Nanobody side chains at the surface of a pyridoxamine 5'-phosphate oxidase family protein

The target, a pyridoxamine 5'-phosphate oxidase family protein from Actinomycetes: MARSIIDSNRYMVLGTVDPDGRPRVSPVYFAPDGYDTMFWISSPASHHSRNIAERPEISVVIFDSGVPVGGGAQAVYLLATAARVPDEELDRHVETACRARFPEQEPFPAEELRPPAELRLYRARVTEHSVHIRGSDPVHGKGVDSRLVVDLGGLG
The starting nanobody: QVQLAESGGGLVQAGGSLRLSCAASGRTDNLVSMGWFRQAPGKERDFVAGIEVKSGSTYYADSVKGRFTITRDNYKNTLYLQMDSLKPEDTAVYYCKGRLFDPAVSKPLQVWGQGTLVTVSS

Predicted complex (target, then binder):
Amino acid sequence: MARSIIDSNRYMVLGTVDPDGRPRVSPVYFAPDGYDTMFWISSPASHHSRNIAERPEISVVIFDSGVPVGGGAQAVYLLATAARVPDEELDRHVETACRARFPEQEPFPAEELRPPAELRLYRARVTEHSVHIRGSDPVHGKGVDSRLVVDLGGLG
Amino acid sequence: QVQLAESGGGLVQAGGSLRLSCAASGRTDNLVSMGWFRQAPGKERDFVAGIEVKSGSTYYADSVKGRFTITRDNYKNTLYLQMDSLKPEDTAVYYCKGRLFDPAVSKPLQVWGQGTLVTVSS
Repeated sequence: MARSIIDSNRYMVLGTVDPDGRPRVSPVYFAPDGYDTMFWISSPASHHSRNIAERPEISVVIFDSGVPVGGGAQAVYLLATAARVPDEELDRHVETACRARFPEQEPFPAEELRPPAELRLYRARVTEHSVHIRGSDPVHGKGVDSRLVVDLGGLG
Repeated sequence: QVQLAESGGGLVQAGGSLRLSCAASGRTDNLVSMGWFRQAPGKERDFVAGIEVKSGSTYYADSVKGRFTITRDNYKNTLYLQMDSLKPEDTAVYYCKGRLFDPAVSKPLQVWGQGTLVTVSS
């Protein structure tokens, strides 16, 4: 369930905190590496990039907003620590991350992700995955809706 | 959406010069950078030079610094690579590349030209 939501969706919504404490949401096109690491590309001048630089703890939601009315909508919730990938680590990640999610594109050249280029690679290291459990769920339901923490990190 | 067409490749003797051109057409609104890459027979495609569309900042692979110059004509949407002091090691198919970025959802895209062959004889 949680794995299929991550694998089938191209965008995730970042929750970051502005300097004045106001929550900010930002959609990003992402590439997973397994289920514990999420990569995306942004300008370091964007609000969410500046927020992450100041406070790296973020939350994330992934869901299919195109599910028809009456369809079974599902979401994955992440707690994570986010950071810009250091320039010296770029070659290690761009081949893997870009190939995992950007299959219609060749690897993203590391030269385009460091100065003087404008764009950077960002990474969220996931510390918790959870899913929504309906109160009527036959296995985990308790008569009220809840969240279930799930273990996705044991992948081969 | 964006199409790239290279020209200017050919055969040249070592020490000679060539100028490559790359015409960009279509929707270039989200174009944030352009560059040249090259692929020698049996090798991976390697970065040669890049230019940022907005700032005009340029950057080069170490192997071509001082010999190659990347420029862009914003009016014509055309990228150039002036290649001077050519060496046999510069022999490759040269590809023009465009980097697009949609800031609404932080989505990167790239487009490639078909390539133009440069052969440097000793």

Numbering runs straight along each chain. The structures and binding effects described here are plausible, but all are computed and none has been measured.

The target site mixes two kinds of surface. One is greasy and partly aromatic: Y11, P27, V28, Y29 and I41 on strands, with F108, P109, P116, A117 and L119 on loops. The other is polar, with the acids E104, E106, E111, E112 and E118, the serines S42, S43 and S46, and the helix residues H47 and H48.

The starting nanobody meets this site mostly with its third loop, CDR3. There K97 and R99 form salt bridges with the target's E112, F101 rests against I41, S42 and L119, and V105, S106 and K107 run along the strand residues. P108 sits by I41, F102 and F108. From CDR2, Y59 touches E111 and P116, while E52 hydrogen-bonds to the backbone of E118. The framework adds F37, R45 and F47. This design is the first parent, and each variant below is compared with the parent of its moment.

1. What happens if two large CDR3 side chains are removed and a third is enlarged, with R99G, F101G and P108F together? The variant shows a large predicted loss, and the parent stays. R99 had touched the target's F108 and paired with E112, and F101 had covered I41, S42 and L119; neither glycine keeps a lasting contact. The new phenylalanine at 108 reaches I41 and L119 but leaves the target's F102 and F108. Contacts from R45, E52 and S57 disappear as well. Glycine has no side chain to fill the space, which probably contributes, though the three changes can't be separated.

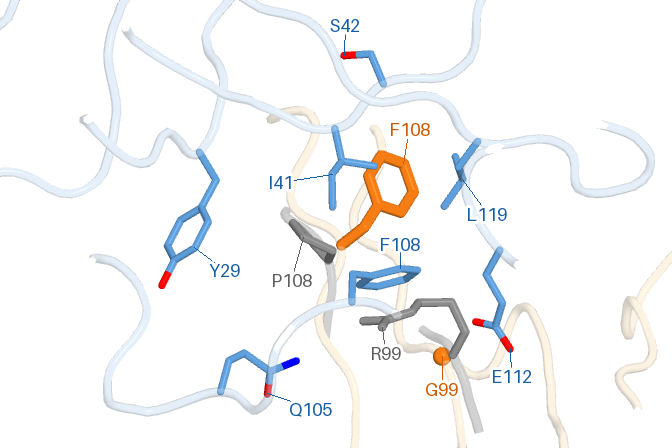
Close-up of R99G and P108F, with the old side chains gray, the new ones orange and the target's residues, including I41, F108, E112 and L119, blue. Here and below, any dashes link polar atoms that lie close in one sampled model; a bond that most other predictions lack is treated as absent in the text.

2. Would the far end of CDR3 accept V105Q, K107H and L109P? Predicted binding is strongly reduced, so the parent is kept. In the parent, V105 lies against the target's Y11 and P27 and shares a backbone hydrogen bond with Y29, K107 contacts Y11 and Y29, and L109 only grazes Q105. For the variant, the model doesn't settle on a reliable placement of these residues. There are no new contacts to read, and the cause stays open.

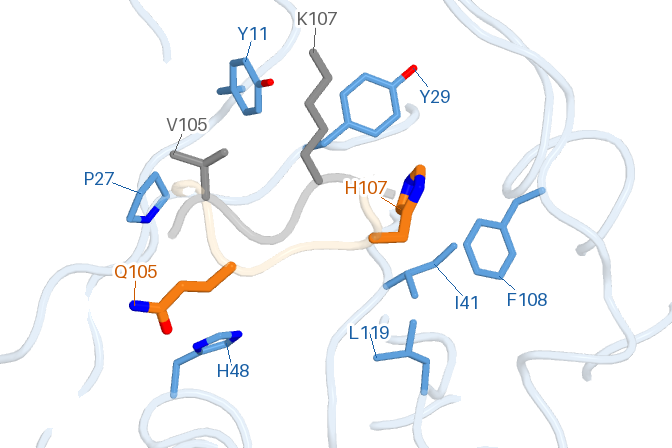
Close-up of V105Q and K107H near the target's Y11, P27 and Y29.

3. What does one extra carbon do at position 105, in the single change V105I? The variant comes out behind in the prediction, by a plain margin, and V105 remains. Yet the isoleucine keeps everything the valine had: Y11, P27 and the backbone hydrogen bond with Y29. The differences lie elsewhere, where F37 loses the target's P109, R45 loses its salt bridge with E106, and E52 no longer sits near the like-charged E118. The contacts at 105 itself don't explain the result.

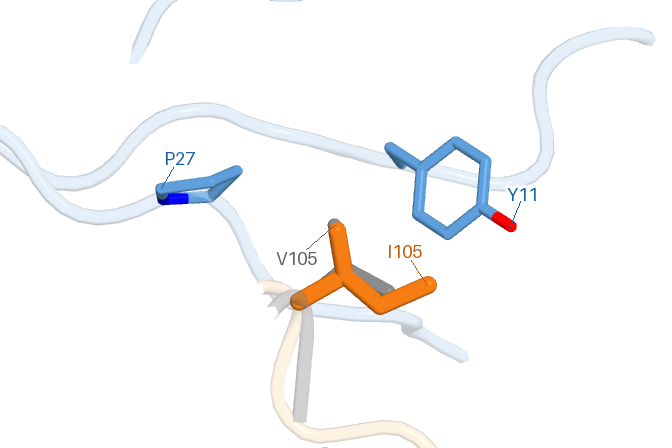
Close-up of V105I beside the target's Y11 and P27.

4. Can K97Y, F101V and P108V together serve the middle of the interface? The predicted effect is strongly negative, and the parent carries on. The parent's K97 pairs with the target's E112, F101 covers I41, S42 and L119, and P108 touches I41, F102 and F108. None of the three replacements is placed with confidence. The variant gives up a positive charge facing an acid and an aromatic ring on a greasy patch, but which of these matters can't be read from it.

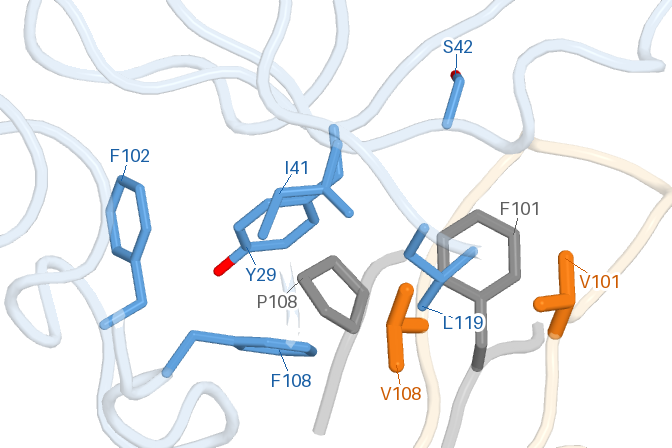
Close-up of F101V and P108V, with the target's I41, S42, F108 and L119 among the residues drawn.

5. What if an acid replaces the aromatic at 101 while two neighbors become isoleucine, as F101D, V105I and P108I? This variant is predicted to impair binding severely, and the parent is unchanged. D101 holds no lasting contact where F101 had met I41, S42 and L119. I105 keeps Y11 but loses P27 and the backbone bond with Y29, and I108 has only slight contact with the target's F108 and L119. K107 also loses its hydrogen bond to Y11. A charged aspartate is likely a poor match for I41 and L119, although V105I had already cost something alone.

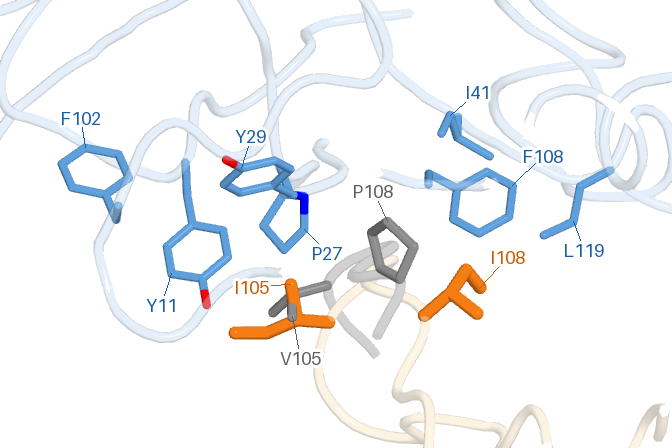
Close-up of V105I and P108I, with the target's Y11, P27, Y29, I41 and F108 among the residues drawn.

6. Should position 99 carry a charge or a greasy side chain, as in R99I? Here there is a plain predicted gain, and the variant becomes the new parent, with I99 carried forward. The salt bridge from R99 to the target's E112 is gone, but I99 still lies against F108 and also touches E112. F37 now reaches E112, and Q110 reaches F108. On the other side, Y59 loses E111. A greasy side chain probably suits the ring of F108, and K97 is still there to pair with E112.

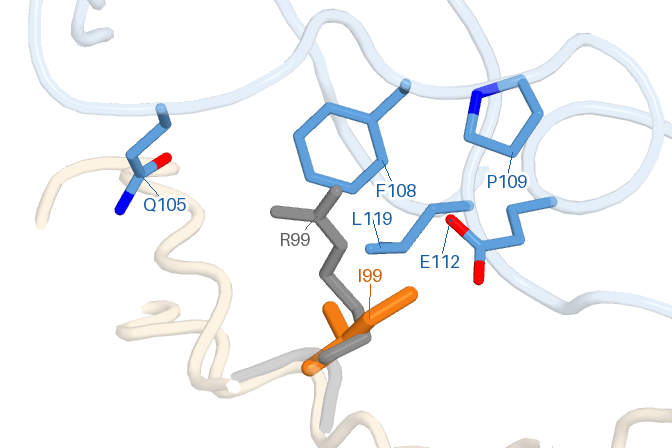
Close-up of R99I beside the target's F108 and E112.

7. Does the same kind of swap, lysine to isoleucine, work at position 107? With K107I, predicted binding is much reduced, and K107 stays in the parent. The lysine had lain along both Y11 and Y29 of the target; the isoleucine touches only Y29. F37 loses E112 and S106 loses its hydrogen bond to S42, while Q110 gains one to the backbone of P107. The isoleucine is shorter than the lysine, which may be why it covers only one of the two tyrosines.

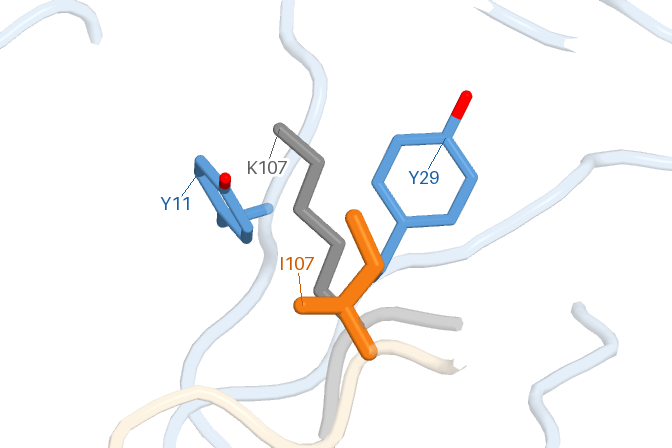
Close-up of K107I beside the target's Y11 and Y29.

8. What does a large aromatic do in place of the small serine at 106, in S106Y? The variant comes out far behind in the prediction, and the parent holds. This happens even though Y106 gains contacts, touching Y11, P27 and V28 and forming a backbone hydrogen bond with Y29. S106 had touched V28 and hydrogen-bonded to S42, and that bond is lost. V105 gives up its own backbone bond with Y29, and F101 leaves I41. The bulk of the tyrosine seems to be paid for by its neighbors.

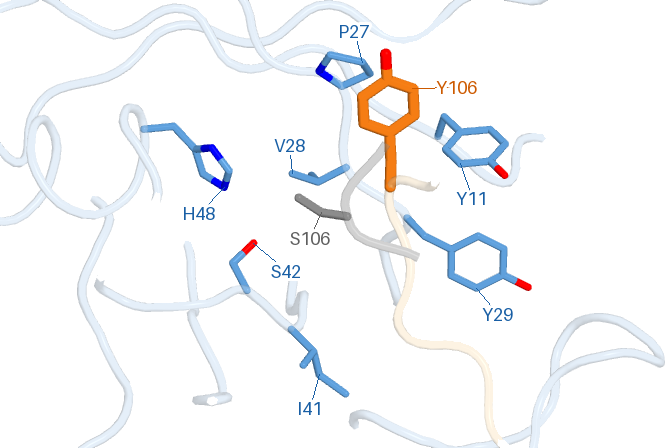
Close-up of S106Y, with the target's Y11, P27, V28, Y29 and S42 among the residues drawn.

9. And if position 106 takes a small acid instead, S106D? Predicted binding is essentially unchanged, so the parent keeps its serine. D106 stays against V28, keeps a hydrogen bond to the target's S42 and adds another to H48. A polar, compact side chain appears to be tolerated here, but the additional bond brings no predicted advantage.

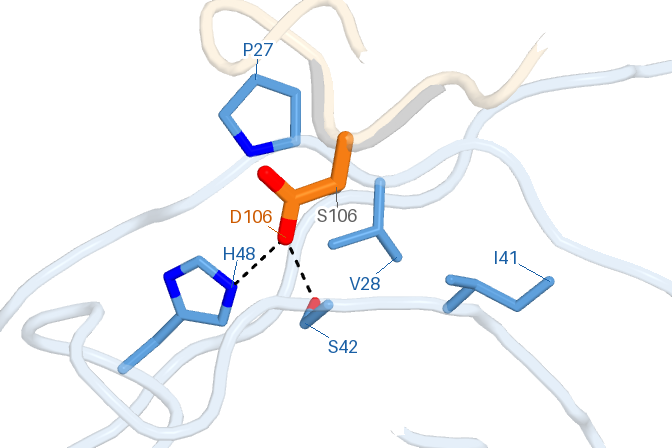
Close-up of S106D near the target's V28, S42 and H48.

10. Could a greasier residue in CDR2 make more of the target's P116, through S57L? It is predicted to impair binding, plainly though not drastically, and S57 remains. The serine has only a slight contact with P116, and the leucine makes a fuller one. Nothing else in the contacts shifts to account for the loss, so the reason stays unknown.

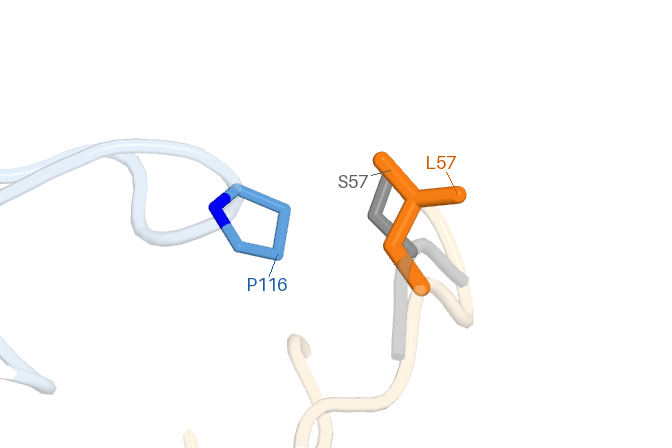
Close-up of S57L beside the target's P116.

11. Position 99 now holds isoleucine; what does a positive charge do there, as I99K? There is a large predicted loss, and I99 is kept. The lysine does form a salt bridge with the target's E112 and still touches F108. Meanwhile F37 loses P109 and E112, and F47 loses E111, while W112 picks up E106. With R99 also having ranked behind I99, a charge pair at this position seems to be worth less than a greasy side chain.

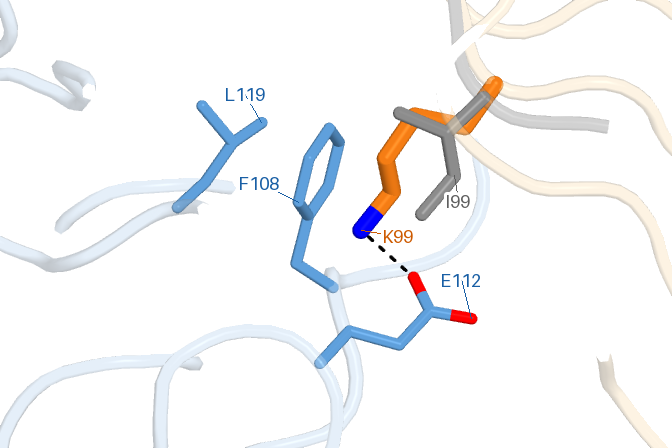
Close-up of I99K beside the target's F108 and E112.

12. How does a rebuilt stretch of three neighbors fare, with V105I, S106G and K107F? The predicted effect is negative, by a plain margin, and the parent stays as it is. I105 keeps Y11 but loses P27 and the backbone bond with Y29. G106 gives up V28 and S42, and its backbone bonds with P27 and Y29 instead. F107 touches Y29 but not Y11, and F101 leaves I41. V105I was costly by itself in the first parent and may be again here, but this variant can't show which change is to blame.

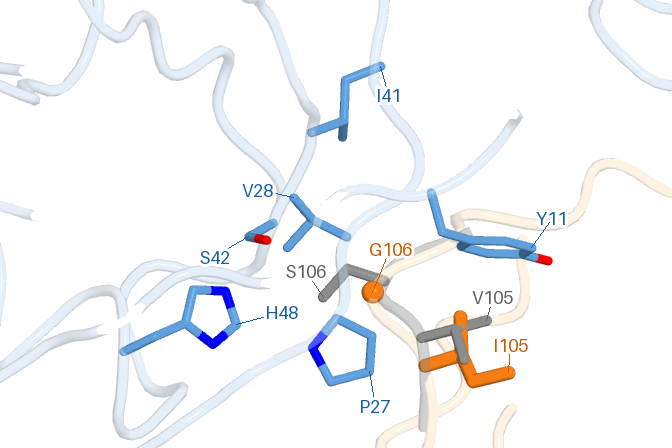
Close-up of V105I and S106G, with the target's Y11, P27, V28 and S42 among the residues drawn.

13. Is any greasy side chain enough at 101, or does the ring matter? F101L comes out plainly behind in the prediction, and F101 remains in the parent. The phenylalanine covers the target's I41, S42 and L119, whereas the leucine has only a light touch on L119. S106 gains a hydrogen bond to the backbone of I41. Leucine is smaller than phenylalanine and lacks its flat ring, which likely leaves this patch poorly covered.

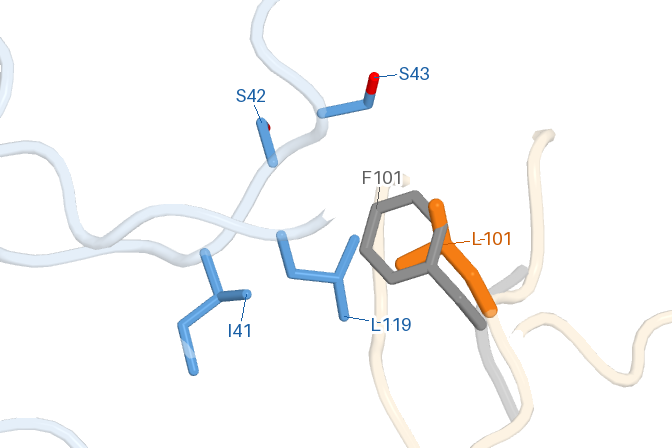
Close-up of F101L near the target's I41, S42, S43 and L119.

14. How much rests on the CDR2 tyrosine, if Y59G strips it back to glycine? Predicted binding is reduced by a large amount, and Y59 is retained. The tyrosine had covered P116 and A117 of the target, and the glycine has no lasting contact. F37 also loses P109 and E112, F47 loses E111, and E52 ends up near the like-charged E112. The missing bulk of the ring is a likely part of the cause.

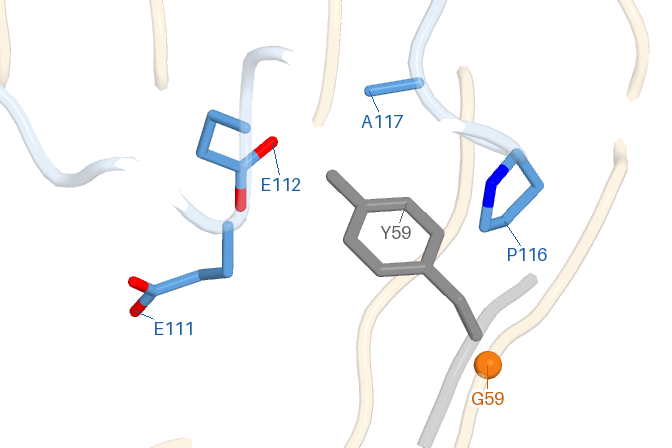
Close-up of Y59G, with the target's E111, E112, P116 and A117.

15. Could longer, flexible side chains do the work of the rings, with S57N, Y59K and F101M? The variant shows a plain predicted loss, and none of the three is carried forward. N57 touches P116 as lightly as the serine did. K59 trades P116 and A117 for a slight contact with E111, and M101 keeps I41 and L119 but not S42. S33 gains a hydrogen bond to E112, while F37 and F47 lose their contacts. Neither lysine nor methionine has an aromatic ring, which may matter, but the changes came together.

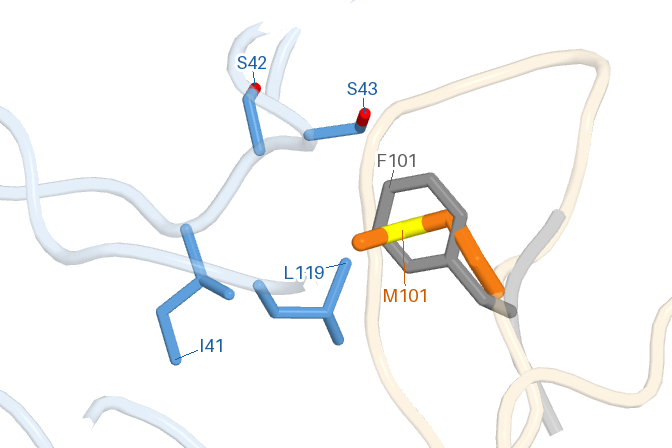
Close-up of F101M near the target's I41, S42, S43 and L119.

16. What if S106G and K107F return, this time with P103E and with V105 left alone? This variant is predicted to improve binding, by a plain margin, and it becomes the parent with all three changes. P103 had no lasting contact; E103 touches the target's S46 and H47 and hydrogen-bonds to both the side chain and the backbone of H47. G106 keeps a backbone bond with Y29, and F107 lies against both Y11 and Y29. In exchange, V105 loses Y11 and P27, and F101 moves from I41 to S43. An acid reaching a histidine is a sensible pairing, but no variant tests P103E alone, so the credit belongs to the trio.

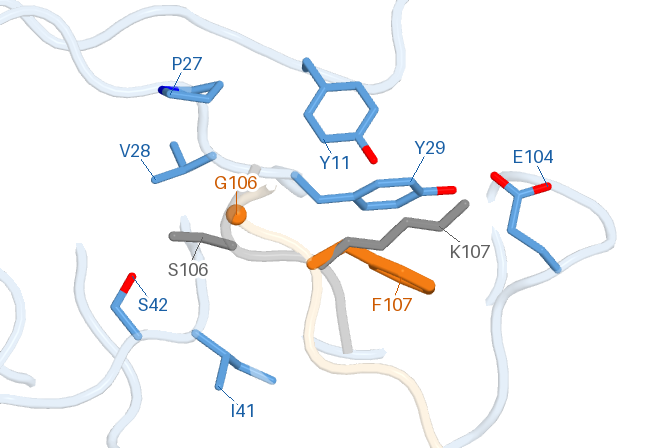
Close-up of S106G and K107F, with the target's Y11, V28, Y29 and S42 among the residues drawn.

The last parent is the overall best, and it is predicted to bind far better than the starting nanobody. It carries R99I, P103E, S106G and K107F: QVQLAESGGGLVQAGGSLRLSCAASGRTDNLVSMGWFRQAPGKERDFVAGIEVKSGSTYYADSVKGRFTITRDNYKNTLYLQMDSLKPEDTAVYYCKGILFDEAVGFPLQVWGQGTLVTVSS

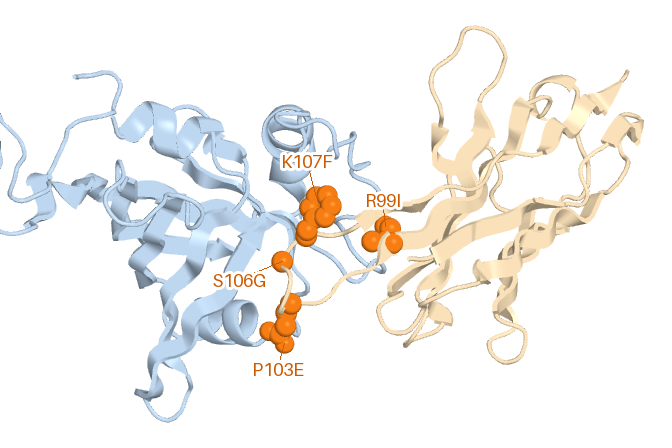
The whole final complex, with the target pale blue, the binder pale orange and the side chains that differ from the start shown as orange spheres.

What does this target want from a binder? The predictions favor rings over its greasy patches. At 101, phenylalanine beats leucine in a direct test, and every variant with glycine, valine, aspartate or methionine there also falls behind, though always alongside other changes. At 59, tyrosine over P116 and A117 is clearly preferred to glycine. At 99, next to the target's F108 and E112, isoleucine is favored over both arginine and lysine, so a salt bridge is not automatically the better choice. K97 still supplies a positive charge for E112; its one replacement, tyrosine, fell behind in a group of three.

Along the strand, the predictions favor a small residue at 106: tyrosine is costly, aspartate is neutral, and glycine appears in one losing group and one winning group. At 107, a side chain that spans Y11 and Y29 looks useful. Lysine does this and isoleucine does not, while phenylalanine does so in the winning group only. Valine at 105 and serine at 57 are best left alone, even though the contacts don't say why. P108 is also safest kept, since its replacements appear only in losing groups. Glutamate at 103, facing H47, is promising but untested by itself.

What should be avoided is bulk at 106, lost rings at 59 and 101, and any change judged only by the contacts it adds. Several losing variants gained a contact at the changed position while F37, F47 or a CDR3 neighbor let go of the target.